A phenylalanine on one strand of the target, an ASCH domain-containing protein, lay at the heart of this binding site, where the first and third binding loops (CDR1 and CDR3) of a nanobody met. All structures and binding effects described here were predicted by computation, and none was measured.

Target sequence: MAILLSIKPVYVKKIFSGEKTVEFRKAKPNYPPSVIFIYEGSPTKKIVGWFTVKKIFSGTPNEIWARYGTVGGISKKMFFEYCSDSKQIFAFEIDKKSRFPNPIDPLKIDPNFSPPQNFSYRNYPLAQSGVNEQMELDHV

Starting nanobody: EVQLVESGGGLVQAGGSLRLSCAASGSIASALLAGWYRQAPGKQRVVVASIDIGGATLYSNSVKGRFTISRDNAKNTVYLQMNSLKPEDTAVYYCWLFTISTRNYWGQGTQVTVSS

In silico complex, binder last:
Amino acid sequence: MAILLSIKPVYVKKIFSGEKTVEFRKAKPNYPPSVIFIYEGSPTKKIVGWFTVKKIFSGTPNEIWARYGTVGGISKKMFFEYCSDSKQIFAFEIDKKSRFPNPIDPLKIDPNFSPPQNFSYRNYPLAQSGVNEQMELDHV
Amino acid sequence: EVQLVESGGGLVQAGGSLRLSCAASGSIASALLAGWYRQAPGKQRVVVASIDIGGATLYSNSVKGRFTISRDNAKNTVYLQMNSLKPEDTAVYYCWLFTISTRNYWGQGTQVTVSS
Repeated sequence: MAILLSIKPVYVKKIFSGEKTVEFRKAKPNYPPSVIFIYEGSPTKKIVGWFTVKKIFSGTPNEIWARYGTVGGISKKMFFEYCSDSKQIFAFEIDKKSRFPNPIDPLKIDPNFSPPQNFSYRNYPLAQSGVNEQMELDHV
Repeated sequence: EVQLVESGGGLVQAGGSLRLSCAASGSIASALLAGWYRQAPGKQRVVVASIDIGGATLYSNSVKGRFTISRDNAKNTVYLQMNSLKPEDTAVYYCWLFTISTRNYWGQGTQVTVSS
């Protein structure tokens, strides 16, 4: 399964440089993806590449920071501001990644394209089609 | 709406080769990722190979060096060349697309059986 996520340019840069090897989210979808395509937010507004998900861990903000704080590409202050009142954070370990040589303008392919919501899985459910397959990554 | 039809499966002796084809009912030029999954009896469906819109490929460790994925956007077709087949490669092979509309499309599958 694949999904498309919006990621801010500063974090996209860190993913492809190797500085950021984990993506943090407050929720996960019912069917965790094996591949995540990156929509780089403003000003770029293009699909720039993808990464694979190695593992998904969950824990409290403190537990996740203790495990991943140095590889999240985010300061301690900003991480805990992002977490806010959340009692559970999901860490998506980045395995393989690929950057497109030429970023793709999704509006040139589909004029009705709408960017996915930034940093939220809660509004991104996986709907089953007429072909029922269970493709699940290991989760926490 | 895209329909995917796999072909090229069958029975082959170990060490043999097969080429799977996946014909799409519409353009695959908008497919961000195309790939092949397989499901062995009693097991979960797992990724075999994928190829993205830019031509970058990804292979599972069990098939690296033996299998080659390719796509021909002009023919709306995805291929899987399978060489040096082993009994462990016995499975139903499914074609899969992920498109710009964030939709995942699946074929009906083609049986590959590798006899020792």

Numbering runs sequentially along each chain, rather than by an antibody scheme. That phenylalanine was target F37, touched by binder L32, L33 and F98. CDR2 lay against target W50 and F100, while CDR3 stretched from the target's N-terminus to its helical P106 and I109. Each step made swaps in the binder and was compared with the parent sequence, the best design up to that point.

## Step 1: L58F

L58F ranked about level with the parent sequence and was not kept. In CDR2, leucine had rested on target K96; the ring met target W50 and V140 instead. As the pose shifted, binder D52 gained a hydrogen bond to target S98. The exchange of contacts apparently came out even.

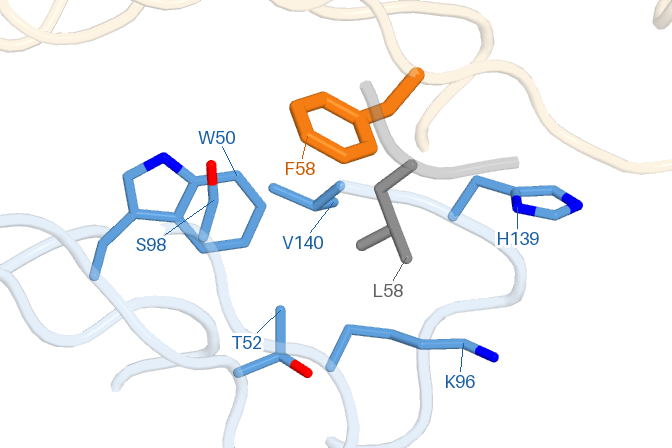
L58F near target W50, K96 and V140, with the old side chain gray, the new one orange and target residues blue. Here and below, any dashes link polar atoms that lie close in one sampled model; a bond that most other predictions lack is treated as absent in the text.

## Step 2: L32I and D52N

Together, L32I and D52N were predicted to weaken binding greatly. Isoleucine kept the CDR1 contacts with target F37 and I47. In CDR2, neutral asparagine still touched target F100 but lost aspartate's hydrogen bond to target W50. The binder also moved, breaking the bond from its Y37 to the backbone of target M1. Neither swap could be blamed alone, and both were dropped.

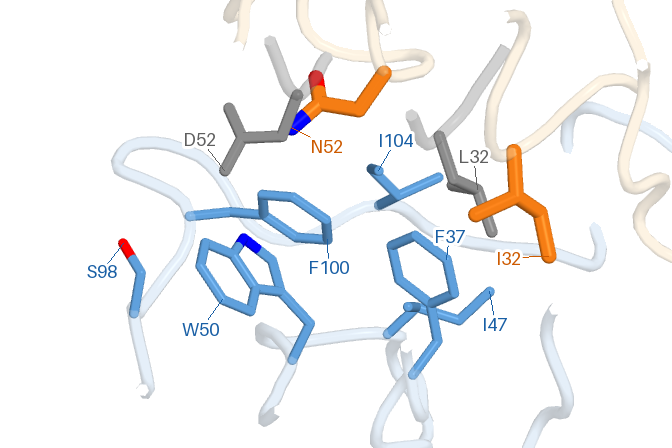
L32I and D52N with target F37, I47, W50 and F100.

## Step 3: F98I and I100V

The CDR3 pair F98I and I100V ranked far lower. Valine retained isoleucine's partners, target I47, P106 and I109. At binder position 98, the ring had spanned target A2, I3 and F37, whereas isoleucine reached only F37. Binder Y37 and W96 also lost their hold on the target's N-terminus. Thinner packing there was a plausible cause, although the swaps were not separated.

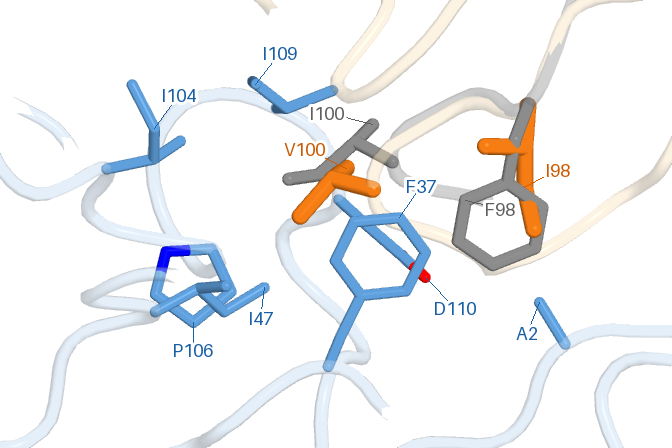
F98I and I100V among target A2, F37, I47, P106 and I109.

## Step 4: L32V

With L32V, the design was expected to be a much weaker binder. Leucine had lain against target F37 and I47, but valine yielded no reliable pose to inspect. Being shorter and branched next to the backbone, it may have fitted this hydrophobic patch poorly.

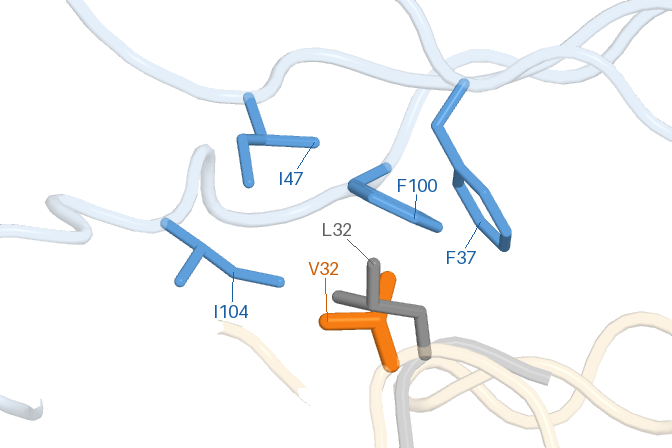
L32V beside target F37 and I47.

## Step 5: D52H

D52H was predicted to destabilize the complex. Histidine preserved both the hydrogen bond to target W50 and the contact with target F100, and added packing against W50 in a shifted pose. The contacts did not explain the decline, though aspartate's small size or charge may have mattered.

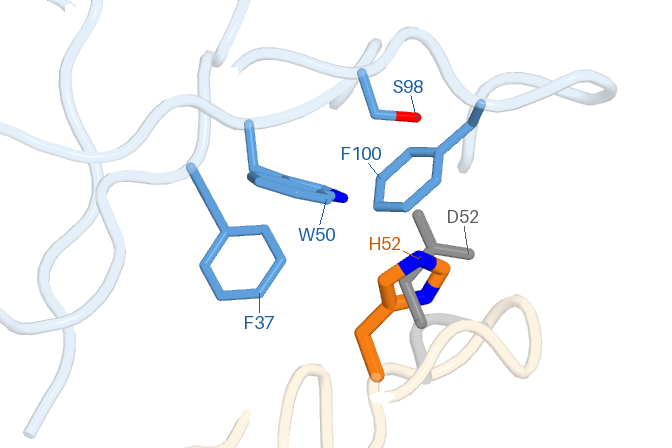
D52H next to target W50 and F100.

## Step 6: T102A

T102A ranked higher and entered the parent sequence. This CDR3 position touched target L4 before and after the swap, while the pose adjusted and binder S30 reached target I109. Threonine's hydroxyl had made no hydrogen bond to the target, so trimming the side chain perhaps cost little and let the loop settle.

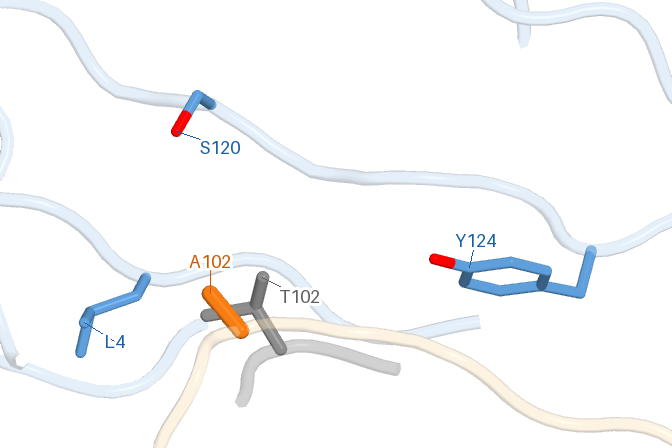
T102A near target L4, S120 and Y124.

## Step 7: F98W

The swap F98W was predicted to destabilize the complex severely. No dependable pose emerged to replace the one in which phenylalanine covered target A2, I3 and F37. Tryptophan is also aromatic, but its double ring was probably too bulky for that space.

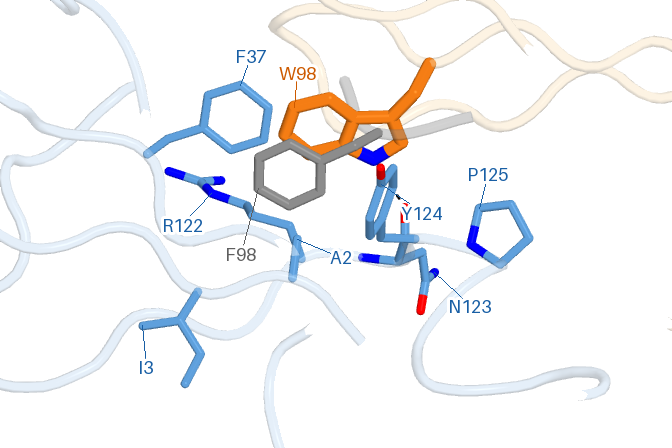
F98W with target A2, I3 and F37.

## Step 8: L32I and N104F

Combining L32I with N104F gave a design expected to be a far weaker binder. Its pose was too uncertain to read. In the parent sequence, L32 had touched target F37 and I47, while N104 in CDR3 lay on target M1, hydrogen-bonded to the A2 backbone and paired its own backbone with target R122 and Y124. Phenylalanine cannot form a side-chain hydrogen bond, but either swap could have been responsible.

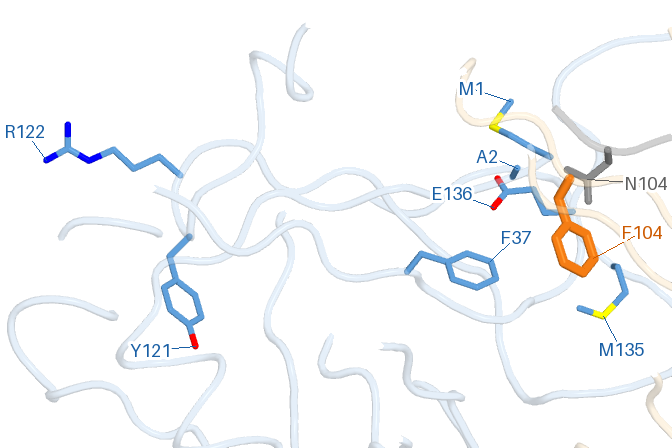
N104F near target M1, A2 and R122.

## Step 9: G54Q

G54Q was predicted to strengthen binding and was carried forward. Glycine in CDR2 had made no consistent contact. Glutamine reached a target loop, packing against its F100 and N102 and hydrogen-bonding to the N102 backbone. Giving this position a side chain seemed to recruit unused surface.

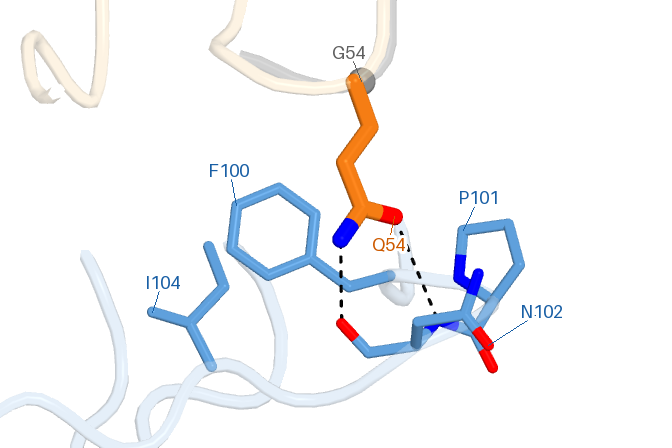
G54Q alongside target F100, P101 and N102.

## Step 10: N104V

The design with N104V ranked lower. Valine still touched target M1 but had no amide to bond with the backbone of target A2. In the altered pose, binder W96 left target M1 and binder Y37 lost a hydrogen bond to target S34, among other changes. Asparagine thus appeared to help position the binder at the N-terminus.

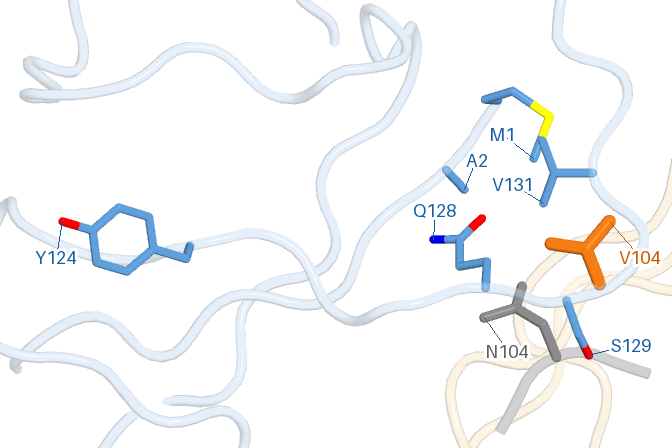
N104V beside target M1 and A2.

## Step 11: F98V

F98V was predicted to weaken binding sharply. Valine kept target A2 but lost I3 and F37. With smaller and larger replacements both faring badly, phenylalanine looked closely matched to the available space.

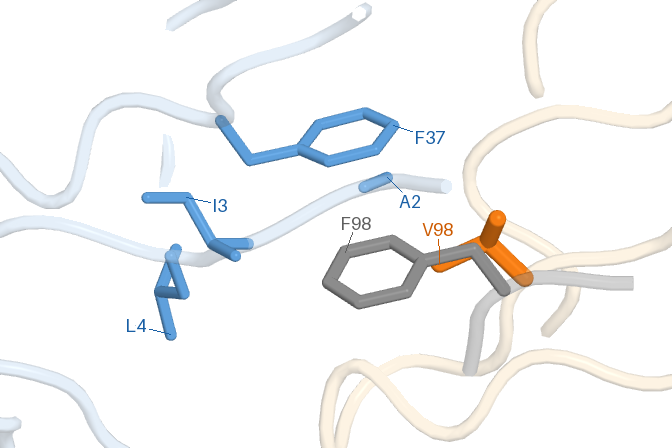
F98V facing target A2, I3 and F37.

## Step 12: I100F

Swapping in I100F left the design ranked far lower. The ring retained target I47, P106 and I109 and even added target I104, so lost contacts were not the explanation. A rigid, flat ring may have suited this surface less well than a compact aliphatic chain.

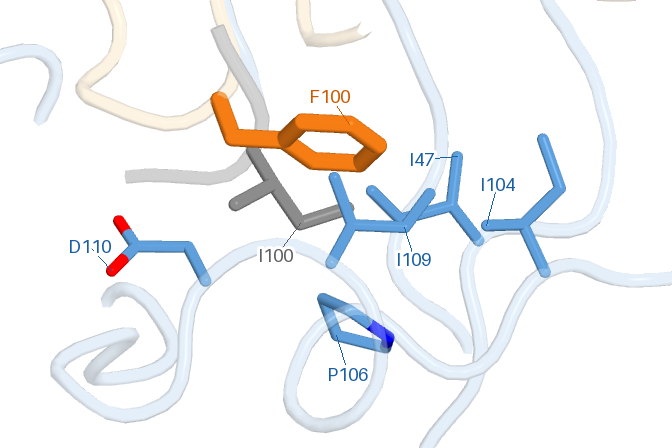
I100F among target I47, I104, P106 and I109.

## Step 13: L58F and A102I

L58F with A102I was predicted to destabilize the complex substantially. Binder position 58 stayed on target W50. Alanine had only grazed target L4, whereas isoleucine pressed on L4 and F113, and binder Y37 lost its bond to the target M1 backbone. Since L58F had been neutral in an earlier parent sequence, suspicion fell on bulk at position 102, though A102I was never tried alone.

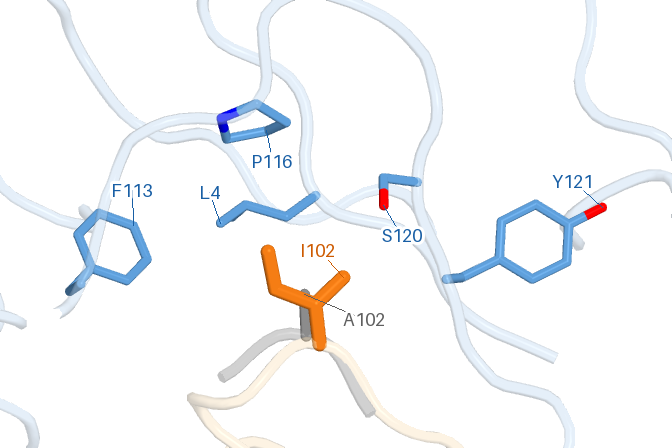
A102I near target L4 and F113.

## Step 14: S30G and L33M

The CDR1 swaps S30G and L33M produced what was expected to be a stronger binder, and both joined the parent sequence. Glycine kept only a faint touch of serine's contact with target I109. Methionine, longer and more flexible than leucine, held target V35 and F37 and extended to W50. Binder R103 left target R122, possibly easing repulsion between like charges. The gain could not be assigned to either swap.

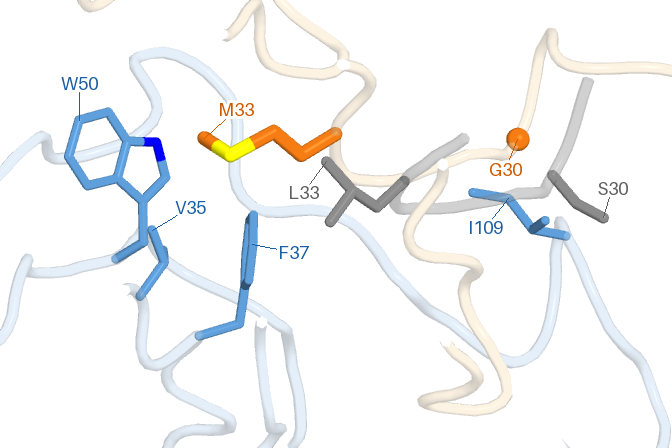
S30G and L33M with target V35, F37, W50 and I109.

## Step 15: Q54I

Q54I left predicted binding essentially unchanged, so glutamine stayed. Isoleucine lost the hydrogen bond to the target N102 backbone but still lay on target F100, while binder D52 slipped off that ring. This suggested that covering F100 mattered more at position 54 than the hydrogen bond did.

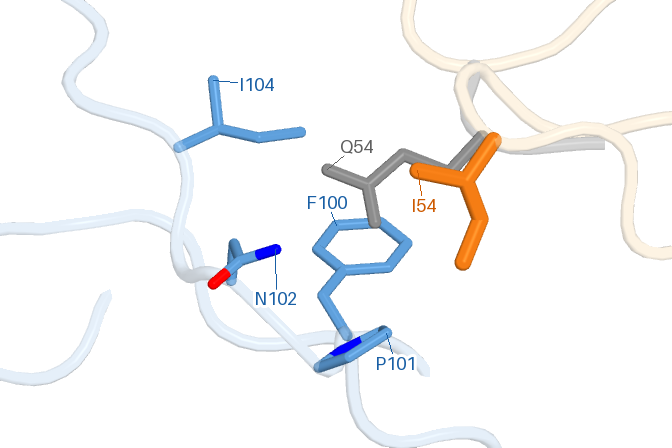
Q54I against target F100 and N102.

## Step 16: D52W

D52W ranked far below the parent sequence. Tryptophan touched target F100 but lacked aspartate's hydrogen bond to target W50, and binder M33 and L58 both came away from W50. The large ring probably displaced its neighbours, consistent with a preference for a small residue here.

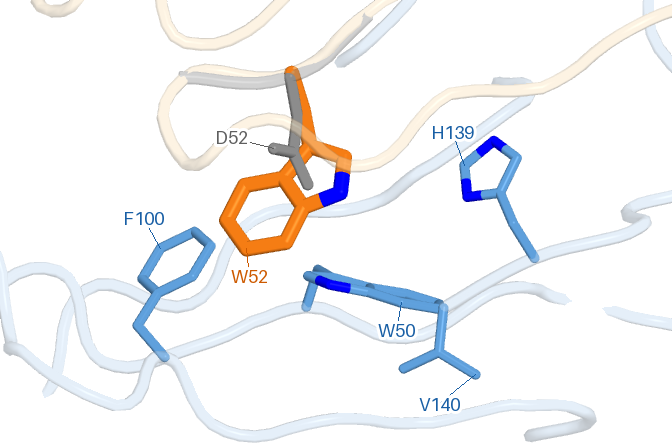
D52W near target W50 and F100, with the old binder laid onto the new pose.

## Step 17: L58P

L58P made no appreciable difference to the ranking and was not adopted. Proline kept target W50 but gave up leucine's packing on target K96, while binder Y59 gained a backbone hydrogen bond to K96. Position 58 again appeared tolerant.

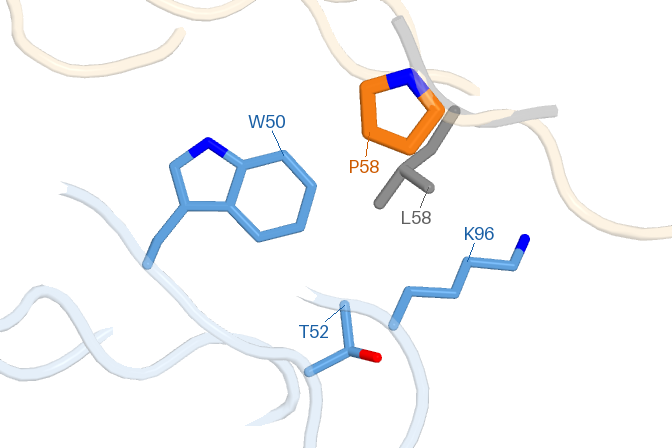
L58P beside target W50, T52 and K96.

## What the target favored

The best design carried S30G, L33M, G54Q and T102A. It ranked far higher than the start, and its interface was predicted with confidence.

Final nanobody: EVQLVESGGGLVQAGGSLRLSCAASGSIAGALMAGWYRQAPGKQRVVVASIDIQGATLYSNSVKGRFTISRDNAKNTVYLQMNSLKPEDTAVYYCWLFTISARNYWGQGTQVTVSS

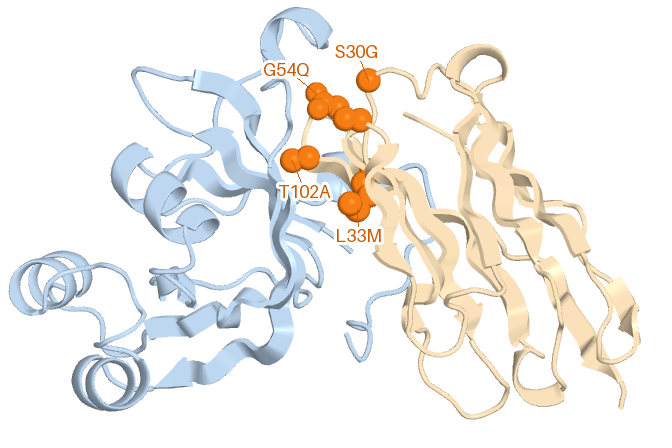
The final complex, with the target pale blue, the binder pale orange and side chains that differ from the start as orange spheres.

The predictions favored closely fitted hydrophobic side chains at the core: binder L32 on target F37 and I47, F98 across target A2, I3 and F37, and I100 against target I47, P106 and I109. Methionine at binder position 33, accompanied by G30, extended this packing to target W50.

Around the core, they favored polar anchors: binder D52 for target W50, and binder N104 and Y37 for the N-terminal backbone, with binder W96 packed alongside. Binder position 54 benefited from a side chain covering target F100, whether glutamine or isoleucine. Position 102 did best with a small alanine, while 58 accepted leucine, phenylalanine or proline.

The changes to avoid were shortening binder L32, resizing F98, placing rings at positions 52 or 100, removing the N104 amide and, less certainly, enlarging position 102. Extra contacts alone did not ensure stronger predicted binding; the size and shape of each side chain appeared to count for more.